# Designing a minibinder against metapyrocatechase 2

The target is a VOC (vicinal oxygen chelate) domain of metapyrocatechase 2 from *Cupriavidus necator*. Its binding site combines β-strands, a helix and nearby loops into a surface rich in aromatic and aliphatic side chains, with several polar and charged groups alongside them.

Target sequence: SIDHYALEVPDLAVAERFLDAFGLTVARTPECLEVYAADQRCWARFYEGERKRLAYLSFSCFEGDFAGIRQQLAASGATLVEDPRYGDESGVWFFDPDGNLVQVKIG

The starting design is a 92-residue minibinder: NPKISPKEAQRLLEIMYEIMILSRNFSSEENRRRIRELLEELKQYAKKFGADESVKIIDEISEDVKNGVLTLKHFIKIAKIIVTILANGDAF

In silico complex, binder last:
């Protein structure tokens, strides 16, 4: 299932002001803004970038499914990424055929 | 294009979140109906903020959801539509 999504925005301070204005629960980390649901799960992240864009989608899977998913991605011709630029090396990262960055992790 | 308000920007982000949550039980006809309602709401934002090409894409996604299909590709498209609307409305 989808775990969270991430966007790039040109100015995190501006983004933080927008998010705070309507009472979203937002936390600033050294690398990004994180938006939390009432159950304290992060469902969105904002990173600083040159322009507004989708940074990546993150999916969680069951622990028992992870190895099979990783093997299937490699067999499908997905381009695996060993060092995603966002500082999170957990799970497996890949580009889909259209160049969109996706993470799958155990959760 | 008009300037997007913080309330509108928050709602766009929440639409994605709500679709994500409902998709966890996609076999539910009620959940598919609710996802299509969220897509209709997204379409109104797309129209308001001049994302005209997004309107057709949203309709295509909604038809696929009606037919029981919601894929990674659909989530990517929805997220990109939200980014387009935010950019057109000059948010963050």
């Amino acid at each position: 299932s989808i775990d969270h999504y991430a966007l790039e925005v040109p100015d995190l301070a501006v983004a933080e002001r927008f998010l705070d204005a309507f009472g979203l629960t937002v936390a600033r980390t050294p690398e990004c803004l994180e938006v939390y649901a009432a159950d304290q799960r992060c469902w969105a992240r904002f990173y600083e970038g040159e322009r507004k864009r989708l940074a990546y989608l993150s999916f969680s899977c069951f622990e028992g499914d992870f190895a099979g998913i990783r093997q299937q991605l490699a067999a499908s011709g997905a381009t695996l990424v060993e060092d995603p630029r966002y500082g999170d090396e957990s799970g497996v990262w890949f580009f889909d055929p259209d160049g969109n960055l996706v993470q799958v992790k155990i959760g | 294009n008009p300037k997007i308000s913080p309330k509108e920007a928050q709602r766009l982000l929440e639409i994605m979140y709500e679709i994500m949550i409902l998709s966890r039980n996609f076999s539910s006809e009620e959940n598919r109906r609710r996802i299509r309602e969220l897509l209709e709401e997204l379409k109104q934002y797309a129209k308001k903020f001049g994302a005209d090409e997004s309107v057709k894409i949203i309709d295509e996604i909604s038809e696929d959801v009606k037919n029981g299909v919601l894929t990674l590709k659909h989530f990517i498209k929805i997220a990109k539509i939200i980014v387009t609307i935010l950019a057109n409305g000059d948010a963050f």

Every verdict on binding is a prediction drawn from a modeled interface, so structures and outcomes alike are computed rather than measured.

The binder meets the target through helix 1, helix 4 and its C-terminal loop. Each variant is made from, and compared with, the best design so far, called the working design.

## The C-terminal loop and helix 4

The substitution F92L, at the binder's C-terminus, is predicted to be harmless. Phe92 rests against target Val9, Ala15, Phe18 and Phe46. Leucine gives up Val9, reaches Leu19 and keeps the rest, while neighboring binder Ala91 loses its backbone hydrogen bond to target Lys52. A sizable aliphatic group apparently serves this hydrophobic patch about as well as a ring. With no clear gain, Phe92 stays.

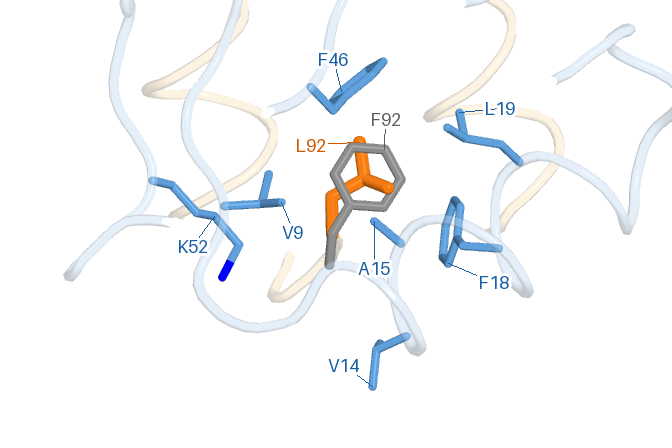
F92L is shown with the old side chain in gray, the new one in orange and target residues, including Val9, Phe18, Leu19 and Phe46, in blue. Only one of the repeated predictions is pictured each time, with dashes for its possible hydrogen bonds; some don't hold up in repeat predictions, and the text doesn't count them.

In helix 4, I76L also makes little predicted difference. Ile76 lies against target Leu54, Leu57 and Asn100, and leucine retains Leu57 and Asn100. Nearby, binder Leu72 trades target Phe59 for Leu57. Moving the branch point preserves size and hydrophobicity, which probably explains why the packing shifts without consequence. The starting design remains the working design.

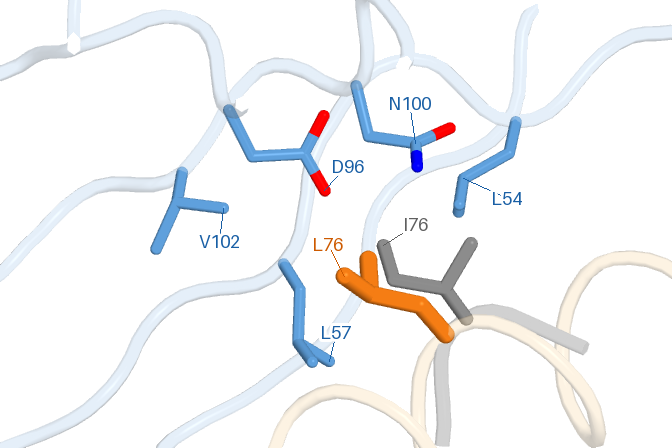
I76L appears beside target Leu54, Leu57, Asn100 and Val102.

## Helix 1 and the charged edges

A9G, in helix 1, is predicted to be helpful. Ala9 only grazes target Phe18, and glycine only grazes Phe22, so the informative changes lie elsewhere. Binder Leu13, Glu14 and Tyr17 gain contacts with target Phe22, Trp43 and Ala37, respectively, while binder Pro6 and Lys7 lose some contact with the target helix.

Glycine usually destabilizes a helix, but removing the methyl group may let this one settle differently against the target's aromatic residues. A9G enters the working design.

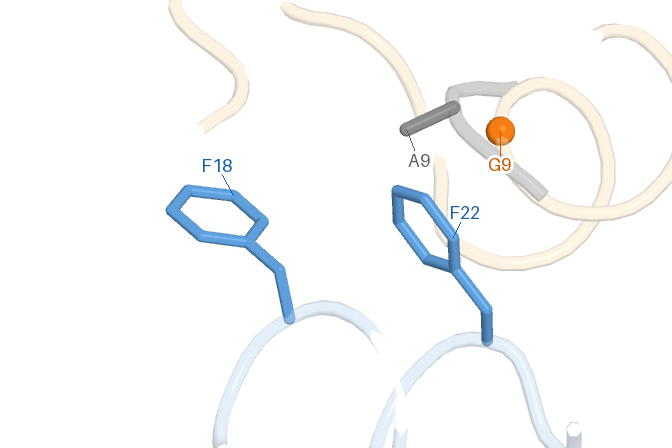
A9G is shown near target Phe18 and Phe22.

The combination of S5T, I21E, S27A and A87D is predicted to be harmless, though no improvement. In helix 1, Ile21 has no lasting target contact, whereas Glu21 forms a salt bridge with target Arg41. In helix 4, Ala87 merely brushes target Lys52, whereas Asp87 lies against it and pairs with its charge. Binder Arg24 also gains hydrogen bonds to target Ser1 and the backbone of Ile2. The new loop residues, Thr5 and Ala27, have no persistent partner on the target.

Exposed salt bridges often yield little because water already solvates both charges well, which may be the case here. The variant is set aside.

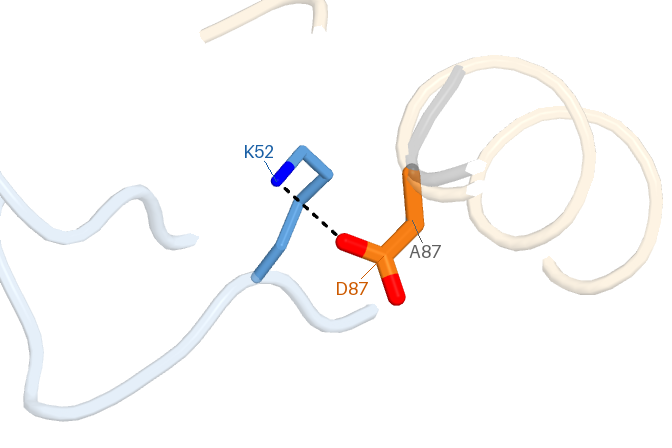
A87D is shown with target Lys52.

A related set, S5T, I21E, A87D and D90G, is predicted to be slightly helpful. The same salt bridges to target Arg41 and Lys52 appear, as do the hydrogen bonds from binder Arg24. Loop position 90 hardly reaches target Phe18 as either aspartate or glycine.

This variant differs from the previous one both in keeping Ser27 and in carrying Gly90, so neither difference can take the credit alone. Glycine might relax the C-terminal loop, but the contacts do not explain the small advantage. All four substitutions are carried forward.

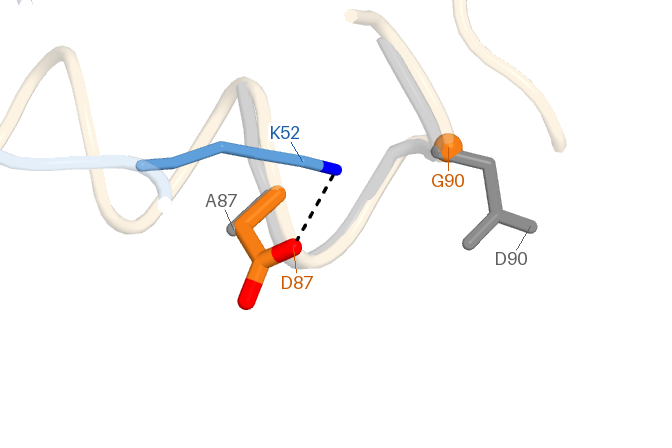
A87D and D90G are shown together with target Lys52.

## Where helices 1 and 4 meet the target's strands and helix

Together, P6F and M16F in helix 1 and F75V in helix 4 are predicted to be very harmful. Pro6 touches target Phe22, and Phe6 extends to Phe18 and Ala21 as well. Phe16 keeps methionine's contact with target Tyr5, Val75 keeps phenylalanine's contact with target Ile2, and both reach target Leu57. Meanwhile, binder Glu14 loses target Leu24 and Trp43.

Added contacts need not mean a better fit. Rigid rings may displace helix 1, or the smaller valine may leave a gap, but the effects cannot be separated. The working design is unchanged.

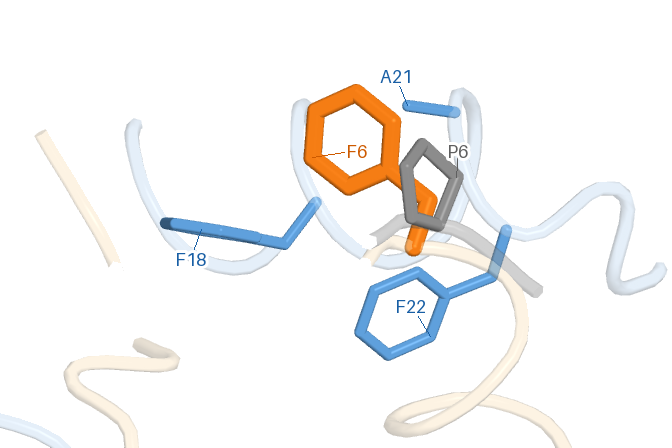
P6F appears alongside target Phe18, Ala21 and Phe22.

For I76F in helix 4, the predicted effect is neutral. The ring keeps isoleucine's contacts with target Leu54, Leu57 and Asn100 and adds Val102, while binder Arg24 loses its hydrogen bond to the backbone of target Ile2. Isoleucine, leucine and phenylalanine thus fare similarly here, suggesting that the patch accepts hydrophobic groups of several shapes. Ile76 is retained.

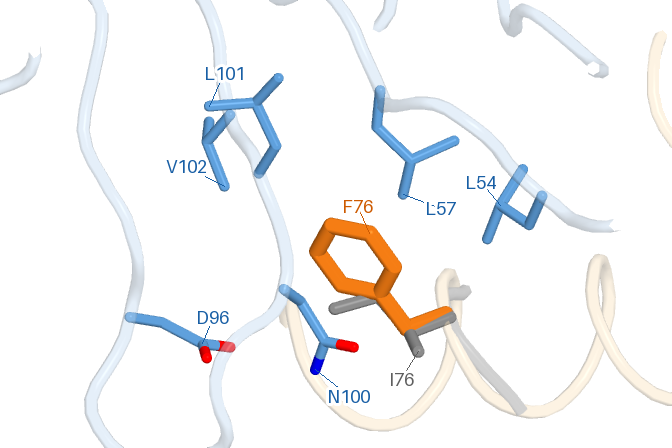
I76F is shown among target Leu54, Leu57, Asn100 and Val102.

A variant with Q10R, Y17G, E21I and D87A is predicted to be harmful. In helix 1, Arg10 preserves glutamine's contacts with target Phe22 and Leu24 and adds hydrogen bonds to the backbone of Phe22 and Gly23. Against that, Gly17 has no ring to lay on target Trp43, and the reversions at binder positions 21 and 87 remove the salt bridges to target Arg41 and Lys52.

The lost aromatic packing and charge pairing, perhaps with a more flexible helix, plausibly outweigh the new hydrogen bonds. None of these substitutions is kept.

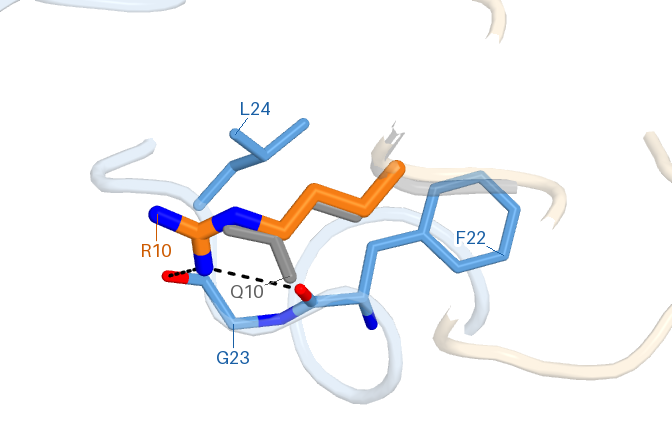
Q10R is shown next to target Phe22, Gly23 and Leu24.

M20E, a single substitution in helix 1, is predicted to be very harmful. Met20 lies across target Ile2, His4 and Tyr5. Glutamate instead contacts Ser1 and Ile2, hydrogen bonding to the latter's backbone, and leaves His4 and Tyr5. Binder Tyr17 also loses target Trp43.

Methionine's flexible, nonpolar chain can mold itself to this strand. A carboxylate is costly to remove from water, and the new hydrogen bond probably cannot repay both that cost and the lost packing. Met20 stays.

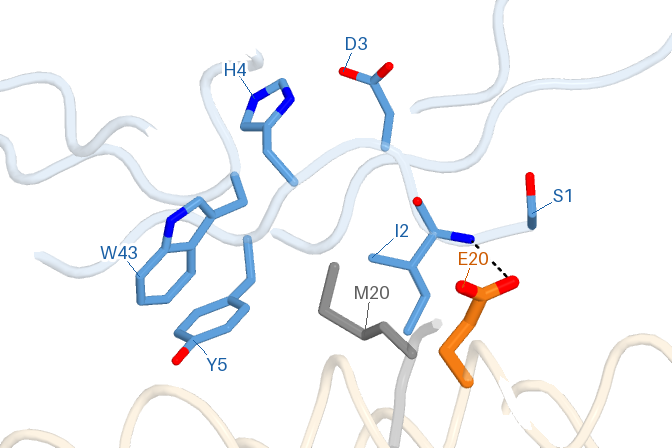
M20E appears with target Ser1, Ile2, His4, Tyr5 and Trp43.

The prediction for M16W, K73H and I76D together is strongly harmful. Met16 contacts target Tyr5, and tryptophan spreads onto Ile2, Trp43 and Leu57 too. His73 hydrogen bonds to target Asp98, which Lys73 scarcely touches in the working design. Asp76 hydrogen bonds to target Asn100 but abandons Leu54 and Leu57. Elsewhere, binder Leu13 loses its backbone hydrogen bond to target Tyr5.

A charge beside the target's leucines is a likely liability, given that the hydrophobic replacements at position 76 are tolerated. Crowding by tryptophan could contribute as well. The variant is dropped.

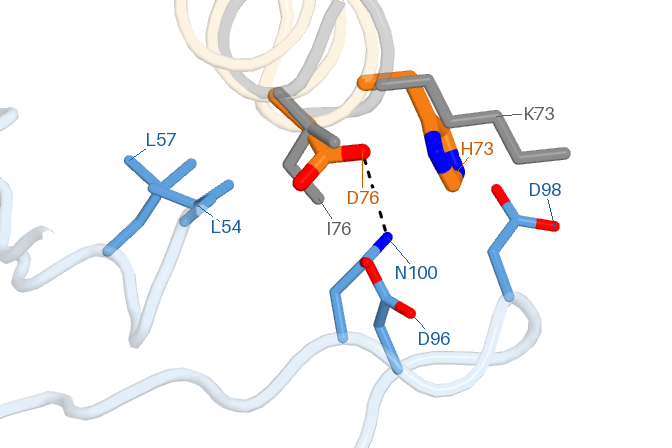
I76D and K73H are shown near target Leu54, Leu57, Asp98 and Asn100.

Combining L13M, Y17W and R24N, all in helix 1, is predicted to do considerable harm. Met13 keeps leucine's backbone hydrogen bond to target Tyr5 and its contacts with Trp43 and Phe46, but trades Phe22 for packing against Tyr5 and Leu24. Trp17 touches target Trp43 just as tyrosine does. The shorter Asn24 still reaches target Ser1 but lacks arginine's hydrogen bonds to Ser1 and Ile2.

Binder Pro6, Gln10 and Glu14 also lose contacts, suggesting that the helix sits less well along its length. No single substitution can be blamed, and none is adopted.

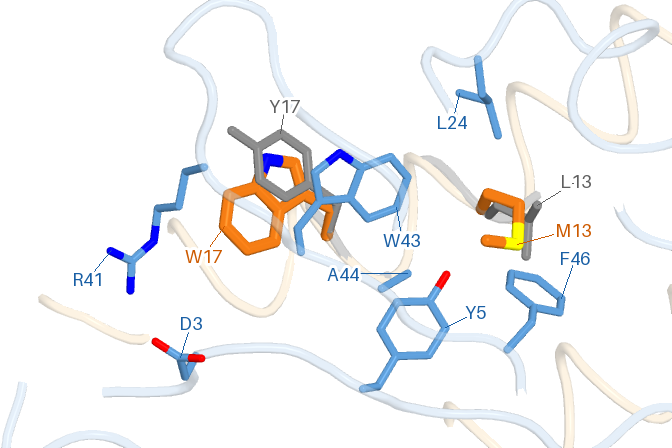
L13M and Y17W appear among target Tyr5, Leu24, Trp43 and Phe46.

A79D, in helix 4, is predicted to be harmless. Ala79 touches target Leu54, and aspartate keeps that contact while adding Tyr5. A charge beside a leucine might look unfavorable, and the contacts do not show why it is tolerated; perhaps the carboxylate remains within reach of water. The working design keeps Ala79.

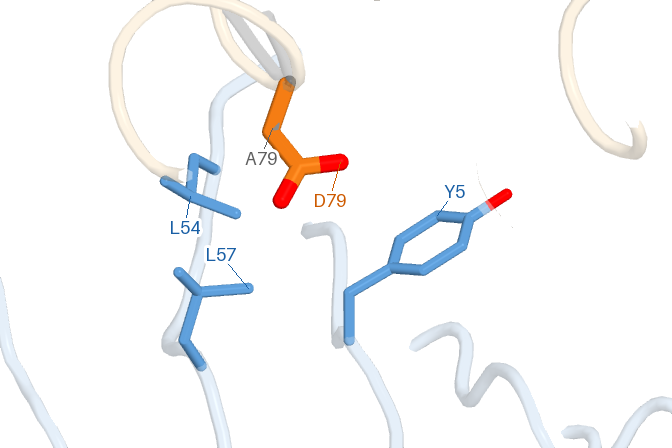
A79D is shown beside target Tyr5, Leu54 and Leu57.

## The outer loops and the end of helix 4

The loop substitutions N1S, I4V and S27A are predicted to be slightly helpful as a group. None of these positions holds a target contact before or after, so the contacts offer no explanation. A subtle effect on the binder's own conformation is possible. All three join the working design.

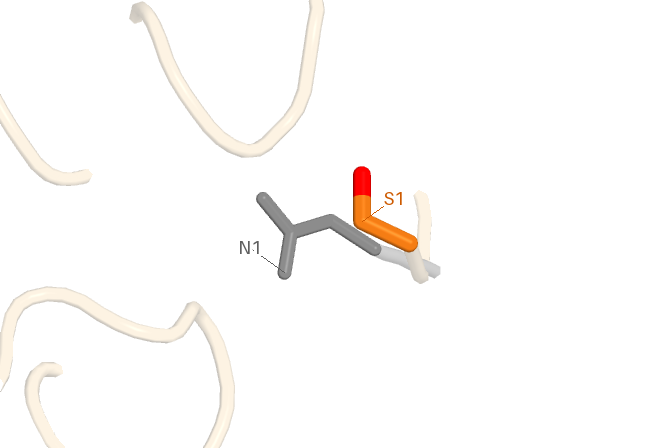
N1S is shown with no target residue close enough to be drawn.

D87E, in helix 4, leaves predicted binding about the same. Glutamate still lies against target Lys52 but no longer forms aspartate's salt bridge. That suggests this particular bridge contributes little, consistent with the small effect of the variants that introduce it. Asp87 remains.

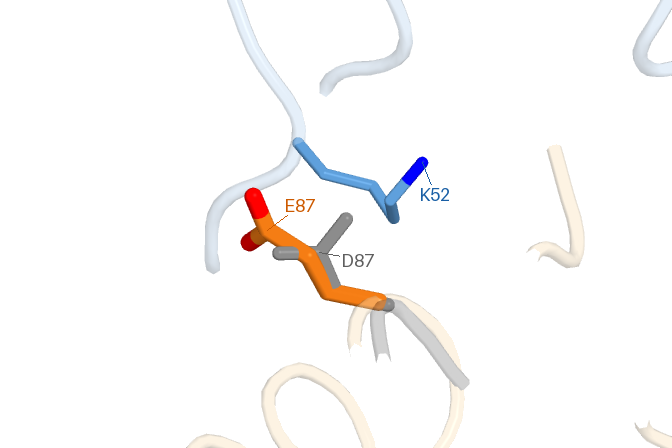
D87E appears next to target Lys52.

## The interface as a whole

The best design carries N1S, I4V, S5T, A9G, I21E, S27A, A87D and D90G. It is predicted to bind far better than the starting design, and its interface is modeled with confidence.

Its sequence is: SPKVTPKEGQRLLEIMYEIMELSRNFASEENRRRIRELLEELKQYAKKFGADESVKIIDEISEDVKNGVLTLKHFIKIAKIIVTILDNGGAF

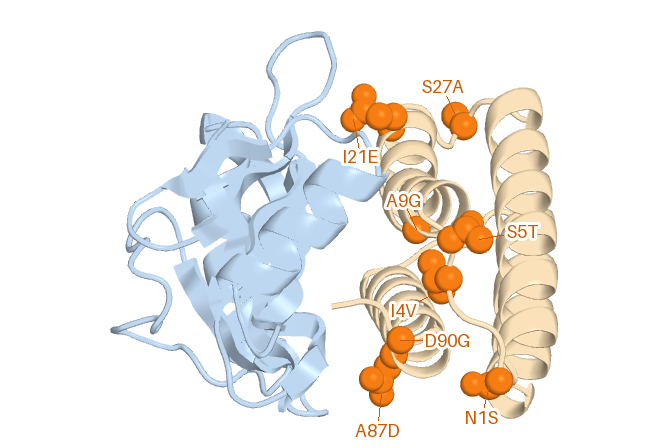
The whole final complex is shown with the target in pale blue, the binder in pale orange and the side chains that differ from the start as orange spheres.

The predictions favor a binder that covers the target's hydrophobic surface with well-fitted nonpolar side chains. On helix 1, the clearest case is methionine at position 20, against target Ile2, His4 and Tyr5. Binder Leu13, Met16 and Tyr17 cover the target's aromatic residues, and Arg24 hydrogen bonds to its first strand, although these four are varied only in combinations. Glycine is favored over alanine at position 9.

On helix 4, position 76 suits isoleucine, leucine or phenylalanine, and terminal position 92 suits phenylalanine or leucine. Acidic residues at binder positions 21 and 87 complement target Arg41 and Lys52, with a predicted benefit that appears modest at most.

The predictions argue against glutamate at position 20 and against combinations that enlarge position 16, charge position 76, or replace Tyr17 along with its helix 1 neighbors. Against this target, they do not favor giving up hydrophobic packing to gain a hydrogen bond.